# Fitting a nanobody to ribosomal protein L22

How does a binder cover greasy side chains when charged and polar ones lie right beside them? That is the problem at this largely helical site on 50S ribosomal protein L22 from Thermoproteaceae, where leucines and isoleucines mingle with arginine, glutamate and glutamine. Burying hydrocarbon is favorable, but burying a polar group without a partner is costly.

Target sequence: MPSPLVLHRLLAVRSLALRRGVWFRVRPAARALIDAVIIHLRRGGRVKSPALIDALKRAVEEALSLAAPLRVKAKALGYAIAAKLGITVDEERAIALGIQWINTPKRYRGEMLLTWTVAP

Starting nanobody (VHH): QVQLQESGGGLVQPGGSLRLSCSASGSSISNYTMGWYRQALGKQRELVANINNLGVTYYIDSVKGRFTISRDNAKNMVYLQMNSLKPEDTAVYFCNAFRIRNGGKPSLEDYWGQGTQVTVSS

A model of the two together, with the target as the first chain:
């Protein structure tokens, strides 16, 4: 992406996480990276290193995950679950599936799928 | 194959309470995720609360602390206790049952009631 678009995205992500009160729950290293890259880009710099780009993507993904409302996370996850199972769902079902998955403790998630998929 | 019938709606003043009931017939609800949805005039239907087959609950932020979903699998009933009602809670409330069923390939079972009107007005 061009540097002005990257800068705008990083500022937007940081601002969202601050508004949602979760910025300081982002790992310190990830926050430091985002802030350092913002400063670097404002000074006309560029981000070229593949390792740095990958680290920045992971830091941004962490911040977005923390900032996203539960319903948004549930929707994305529900569509992914439906796709894996080969079923078509609308938005309501995607949200409900995602919520069910998130609210199921990890030790029961396999059993949850078995309960859904076994028929006499 | 699950038929759902809501009851308990009505007119209530702000700050009041109502208890919605959903009676299921045709099959046991024990393996379904049960939920309450609402649709205000001119708006899209939205999830309010659900409760999975393990009894784990979810509420949207605007009703947390005021509404309680529960299920009684022995009676094939689902309830929504609504306390501290606000005008913004005015809507038709629908009971829903869904599950993923595998009869060779996974498929979605999704059943809806006809709705019950809740009106919160001064």
């Amino acid at each position: 992406m061009p540097s002005p678009l990257v800068l705008h995205r990083l500022l937007a992500v940081r601002s969202l996480a601050l508004r949602r009160g979760v910025w300081f729950r982002v790992r310190p290293a990830a926050r430091a990276l985002i802030d350092a890259v913002i400063i670097h880009l404002r000074r006309g710099g560029r981000v070229k290193s593949p390792a740095l780009i990958d680290a920045l993507k992971r830091a941004v993904e962490e911040a977005l995950s923390l900032a996203a409302p539960l319903r948004v996370k549930a929707k994305a996850l529900g569509y992914a679950i439906a796709a894996k199972l080969g079923i078509t769902v609308d938005e309501e079902r995607a949200i409900a599936l995602g919520i069910q998955w998130i609210n199921t403790p990890k030790r029961y998630r396999g059993e949850m799928l078995l309960t859904w998929t076994v028929a006499p | 194959q699950v038929q759902l019938q809501e009851s308990g709606g009505g007119l209530v003043q702000p700050g009041g309470s109502l208890r919605l009931s959903c009676s299921a017939s045709g099959s046991s609800i024990s393996n379904y995720t049960m939920g309450w949805y609402r649709q205000a005039l001119g708006k899209q239907r939205e999830l309010v609360a659900n409760i999975n087959n393990l009894g784990v609950t979810y509420y949207i932020d605007s009703v947390k602390g005021r509404f309680t979903i529960s299920r009684d699998n022995a009676k094939n009933m689902v309830y929504l206790q609504m306390n501290s009602l606000k005008p913004e809670d005015t809507a038709v409330y629908f009971c829903n049952a869904f599950r993923i069923r595998n009869g060779g390939k996974p498929s979605l079972e999704d059943y809806w009631g006809q709705g019950t009107q809740v009106t919160v007005s001064s």

All structures and binding outcomes here are computed, not measured. Numbering is sequential along each chain, with no antibody scheme. Every replacement is in the binder, and each design is compared with its parent, the best design so far.

## Design 1: Y58L

Q: Would Y58L be predicted to mature affinity?

A: No, predicted affinity erodes sharply. In the parent, Y58 of CDR2 rests against target L70 and I99. With leucine, no reliable binding arrangement emerges, suggesting that hydrophobicity is insufficient without the ring's reach or flat face.

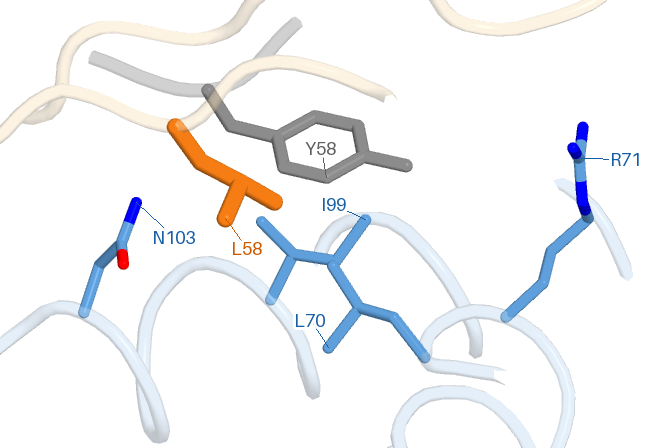
Y58L near target L70 and I99, with the old side chain gray, the new one orange and target residues blue. In every panel, a dashed line is a polar contact in that particular model; the discussion ignores those that don't recur across predictions.

## Design 2: I100L/D110G

Q: Does I100L/D110G weaken predicted binding?

A: Yes, greatly. In CDR3, I100 nestles among target L85, I87, L97 and W116, while D110 forms a salt bridge with target R93. The variant cannot be placed confidently. Altered branching or the missing charge could be responsible.

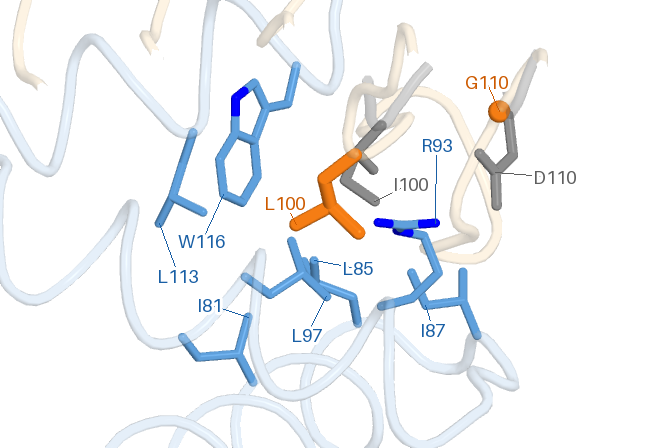
I100L/D110G overlaid on the parent's pose, near target L85, I87, R93 and L97.

## Design 3: G103E

Q: Does G103E leave predicted binding better or worse?

A: Better, and this becomes the parent. Glycine and glutamate at this CDR3 position both only graze target A119, so the local contact does not explain the gain. Elsewhere, binder N53 acquires a hydrogen bond to target T115, perhaps through a shift in fit.

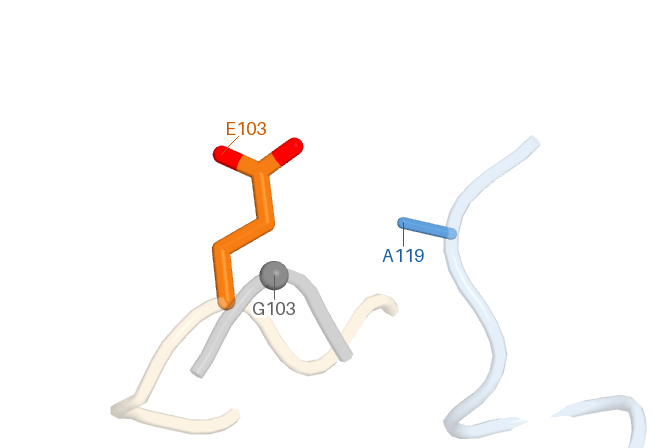
G103E beside target A119.

## Design 4: I100W

Q: Is I100W expected to outperform the parent?

A: No, it is predicted to underperform badly. Isoleucine fits among target L85, I87, L97 and W116, whereas tryptophan yields no convincing complex. This hydrophobic cluster seems selective about shape, and an indole is probably too bulky.

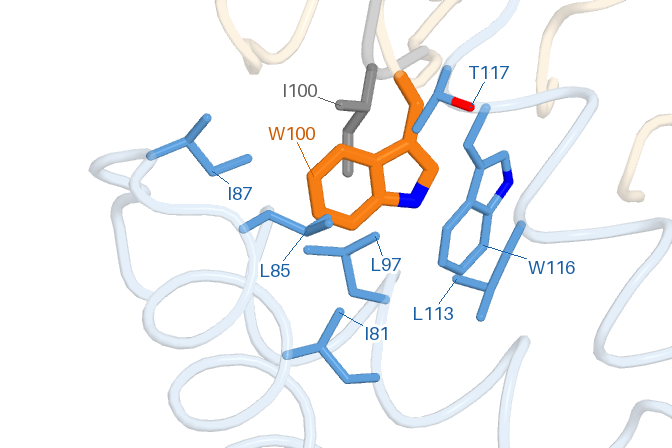
I100W overlaid on the parent's pose, near target L85, I87, L97 and W116.

## Design 5: F98D/N102D

Q: Briefly: F98D/N102D and predicted binding?

A: Severely impaired. In CDR3, F98 lies over target R93, A96 and L97, and N102 pairs backbone to backbone with target T117. The variant has no dependable pose. Burying a carboxylate in place of the ring is probably costly, though the replacements cannot be judged separately.

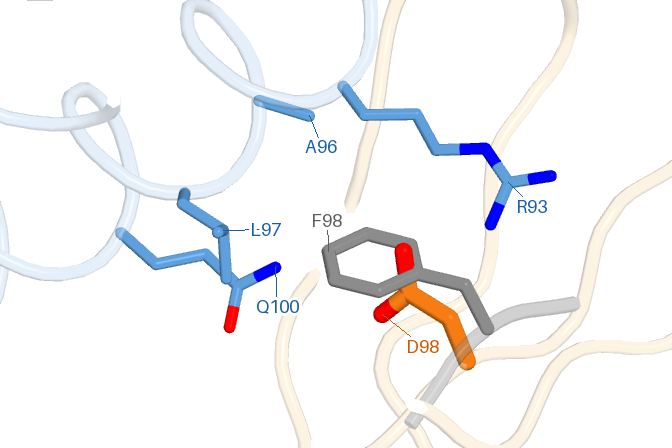
F98D near target R93, A96 and L97.

## Design 6: V56I

Q: Does predicted binding get worse or better with V56I?

A: Most likely neither. V56 in CDR2 touches target N103, and isoleucine also reaches T104. Brushing another polar residue apparently adds little, so the parent keeps valine.

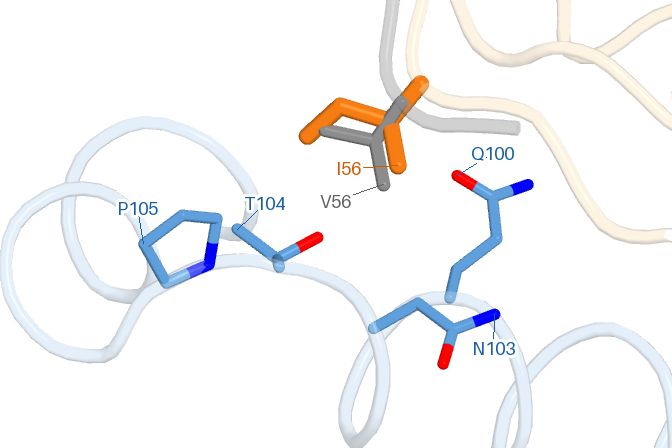
V56I beside target N103 and T104.

## Design 7: Y58W/L108F

Q: Would Y58W/L108F count as affinity-maturing in the model?

A: No, modelled affinity falls steeply. The parent sets Y58 against target L70 and I99, and CDR3's L108 against target R93. With both enlarged, no trustworthy pose is found. Either ring might crowd its neighbors.

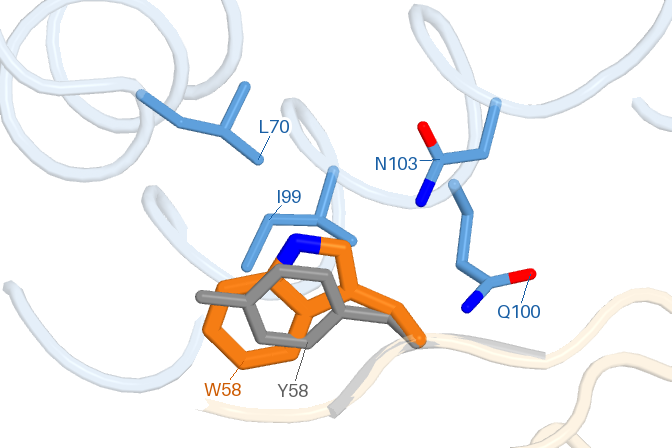
Y58W overlaid on the parent's pose, near target L70 and I99.

## Design 8: N31S/F98M

Q: Is N31S/F98M expected to weaken binding?

A: Yes, it is. N31 in CDR1 touches target T115, while serine makes no lasting contact. M98 still covers target R93, A96 and L97, as a flexible nonpolar chain can. However, binder N53 loses its hydrogen bond to target T115, and binder R99 and I100 lose contact with target P120 and I87, respectively. Either replacement could cause this loosening.

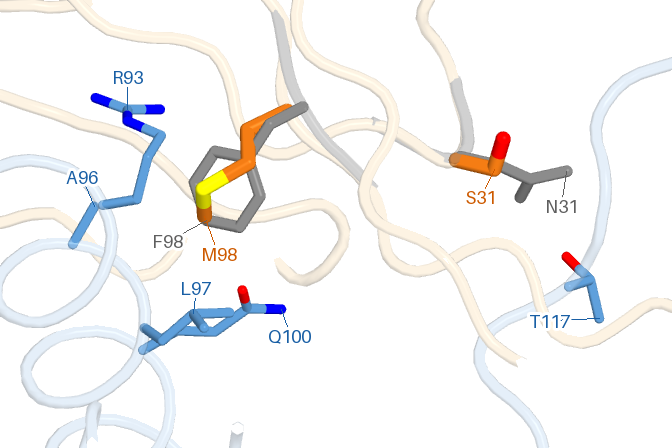
N31S/F98M near target R93, A96, L97 and T117, with the parent overlaid on the new pose.

## Design 9: Y58R

Q: Is the binder modelled to bind better or worse with Y58R?

A: Far worse. Tyrosine's packing against target L70 and I99 gives way to an uncertain pose. Arginine has length, but its charged tip is probably a poor match for these hydrocarbon side chains.

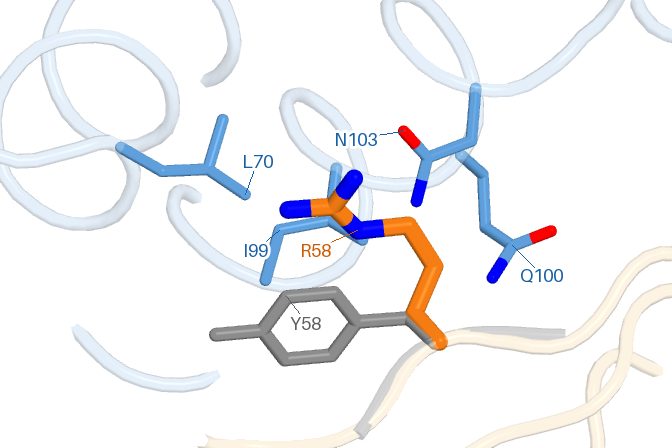
Y58R overlaid on the parent's pose, near target L70 and I99.

## Design 10: L54P/D110R

Q: Is it correct that L54P/D110R outperforms the parent in predicted binding?

A: Incorrect; it falls far behind. L54 in CDR2 leans on target Y108 and E111, and D110 pairs with target R93. The variant finds no settled placement. Proline may distort the loop, arginine may repel R93, or both.

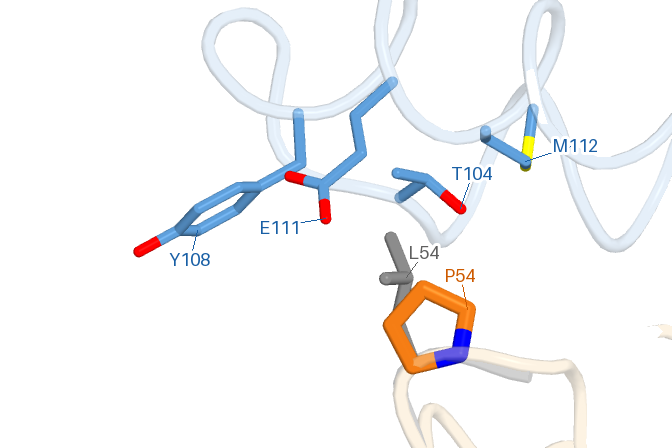
L54P overlaid on the parent's pose, near target Y108 and E111.

## Design 11: R101K

Q: In brief, what does R101K do to computed binding?

A: Essentially nothing, and the parent stays. R101 in CDR3 makes a backbone hydrogen bond with target W116 and touches A119. Lysine holds neither steadily, and binder R99 leaves target P120. These contacts appear dispensable in this setting.

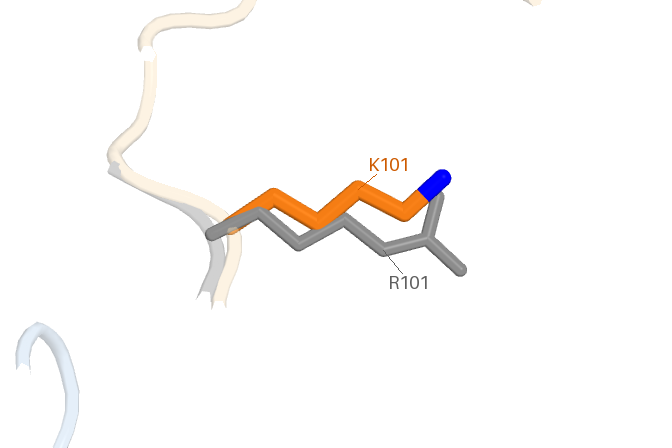
R101K with the parent overlaid on the new pose, and no target residue close enough to draw.

## Design 12: F98K

Q: Can you tell me whether predicted binding gets worse or better with F98K?

A: Much worse, most likely. Phenylalanine covers target R93, A96 and L97, while lysine gives no credible complex. It would bring positive charge beside an arginine and onto a greasy patch. Together with the aspartate and methionine variants, this suggests that position 98 needs a nonpolar side chain.

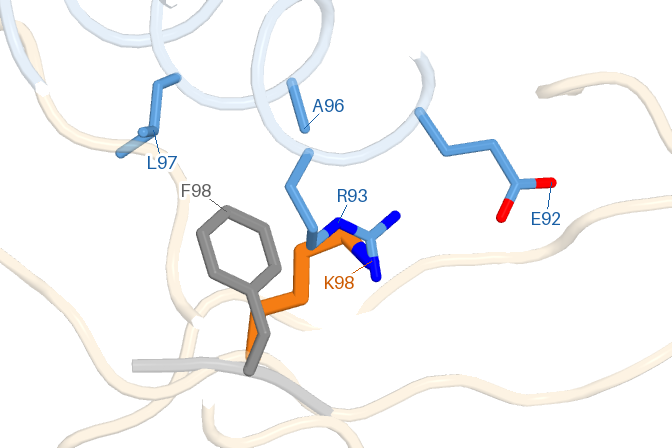
F98K overlaid on the parent's pose, near target R93, A96 and L97.

## Design 13: R101L/N102K

Q: Would R101L/N102K be expected to mature affinity?

A: Yes, predicted affinity rises, and both replacements carry forward. L101 keeps the backbone hydrogen bond with target W116 but stops touching A119. K102 still rests on target T117, without asparagine's backbone pairing, and binder R99 loses target P120. These contact losses do not explain the improvement, and neither replacement can be credited alone.

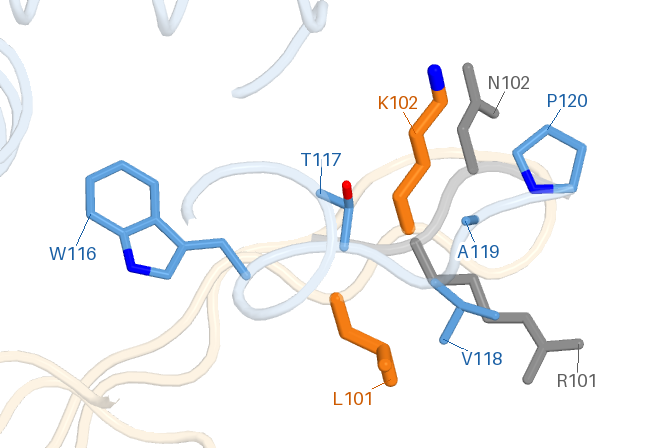
R101L/N102K near target W116, T117 and A119.

## Design 14: N50L/Y58S

Q: Does N50L/Y58S weaken modelled binding?

A: Yes, it does. In CDR2, position 50 trades a hydrogen bond to target Q100 for packing on A96 and I99. S58 hydrogen-bonds to target N103 but gives up tyrosine's hold on L70 and I99. Binder N96 also loses its bond to target R93. Unlike the earlier position 58 variants, this one retains a pose, perhaps because L50 partly covers the vacated surface.

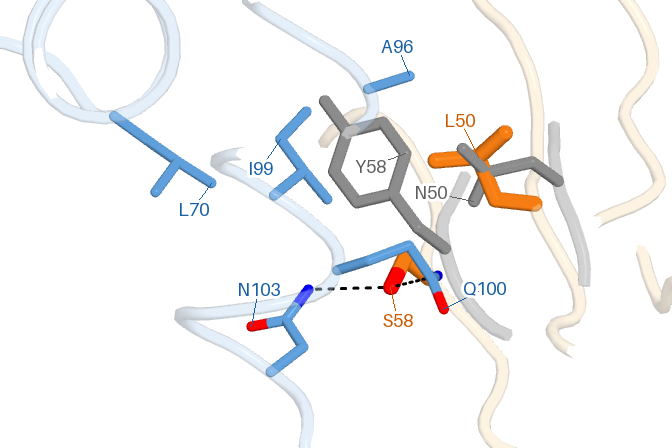
N50L/Y58S near target L70, A96, I99, Q100 and N103.

## Design 15: N31A/K102G

Q: Tell me, does N31A/K102G make predicted binding better or worse?

A: Better, making this the new parent. A31 settles against target T115, which asparagine only skimmed in the previous parent. Position 102 exchanges packing on target T117 for a backbone hydrogen bond with T115. Binder N50, N52 and I100 gain packing on target Q100, M112 and L114, respectively. Smaller side chains may let the loops sit closer, although their separate contributions are unknown.

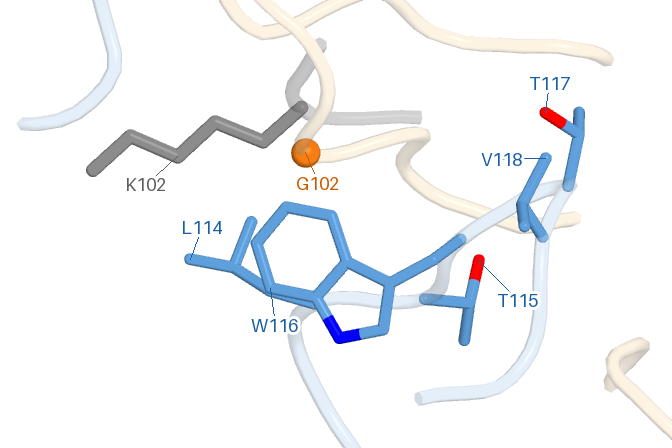
K102G near target L114, T115, W116 and T117.

## Design 16: T33E/L108A

Q: Is T33E/L108A predicted to outperform the parent?

A: No, it trails by a wide margin. T33 in CDR1 only brushes target Q100, while L108 lies against target R93. The variant's placement is unreliable. Glutamate may introduce a poorly solvated charge, and alanine may uncover the arginine's hydrocarbon stem.

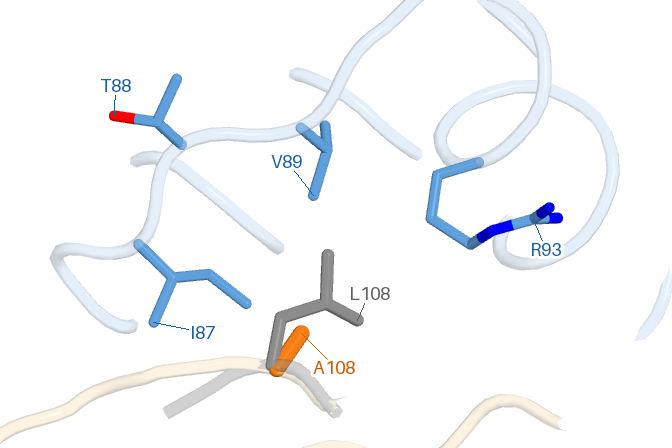
L108A overlaid on the parent's pose, near target I87, V89 and R93.

## Design 17: N96Q

Q: Briefly: N96Q and expected binding?

A: Greatly impaired. N96 in CDR3 hydrogen-bonds to target R93. Glutamine offers the same amide one carbon farther out, yet gives no well-defined complex. The bond probably depends on precise reach in a tight space.

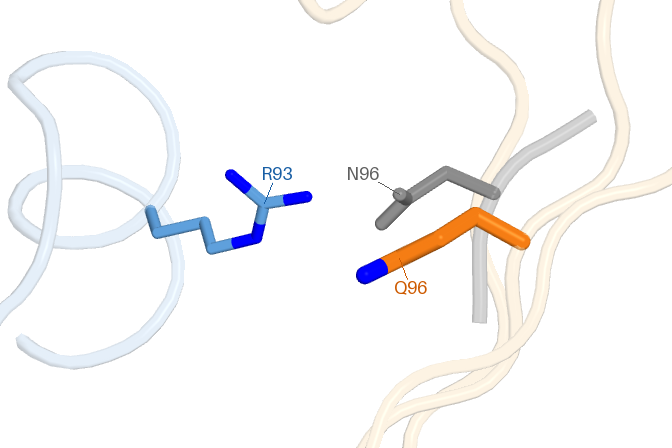
N96Q beside target R93.

## Design 18: T33V/R99K

Q: Does computed binding get worse or better with T33V/R99K?

A: Far worse, most likely. V33 packs against target Q100 and W116, where threonine only grazed Q100. In CDR3, R99's light contacts with target T115, W116 and T117 become equally light ones with W116 and A119. Binder I100 gains packing on target W116 and a backbone bond with T117, but binder A31, Q44 and N50 lose packing on target T115, M1 and Q100, respectively. The interface seems to rearrange, and the contacts alone do not account for so large a drop.

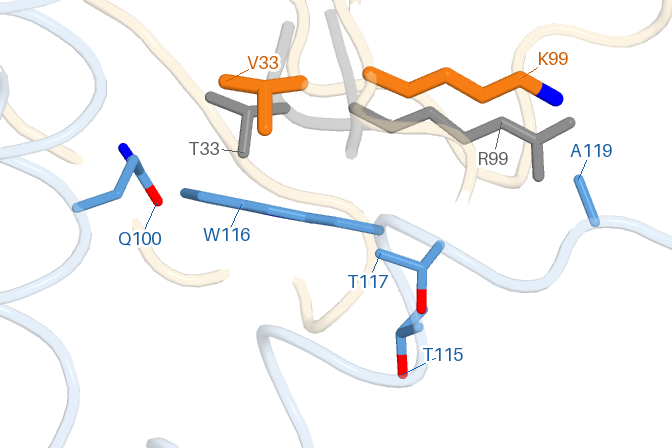
T33V/R99K near target Q100, T115, W116, T117 and A119.

## What this target wants

The best design overall is design 15, carrying N31A/R101L/N102G/G103E. Its predicted binding is far better than that of the starting nanobody, and its modelled interface is moderately confident.

Final sequence: QVQLQESGGGLVQPGGSLRLSCSASGSSISAYTMGWYRQALGKQRELVANINNLGVTYYIDSVKGRFTISRDNAKNMVYLQMNSLKPEDTAVYFCNAFRILGEGKPSLEDYWGQGTQVTVSS

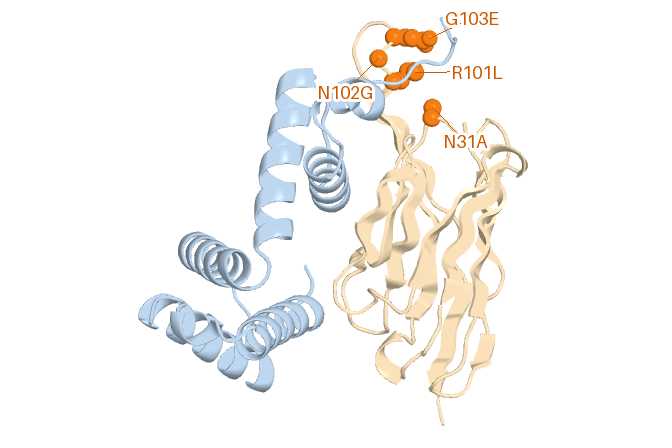
The final complex, with the target pale blue, the binder pale orange and side chains that differ from the start as orange spheres.

The predictions favor a closely fitted hydrophobic center: binder Y58 on target L70 and I99, F98 over A96 and the stem of R93, and I100 among L85, I87, L97 and L114. They also favor keeping polar partners nearby. Target R93 meets the short amide of binder N96, the carboxylate of D110 and the hydroxyl of Y37, with L108 alongside, although D110 and L108 were changed only in pairs. Binder N50 and N52 hydrogen-bond to target Q100, and framework R45, never varied, pairs with target E92.

The predicted gains come from binder positions facing the target's loop around T115 to T117. There, the favored combination has small A31 and G102, with G102 bonding through its backbone to T115, nonpolar L101 against W116 and T117, and E103 hydrogen-bonded to T117.

The predictions argue against charge at binder positions 58 and 98, extra bulk at 100, a longer amide at 96, and leucine as a stand-in for Y58. Even a conservative replacement needs the right shape and reach.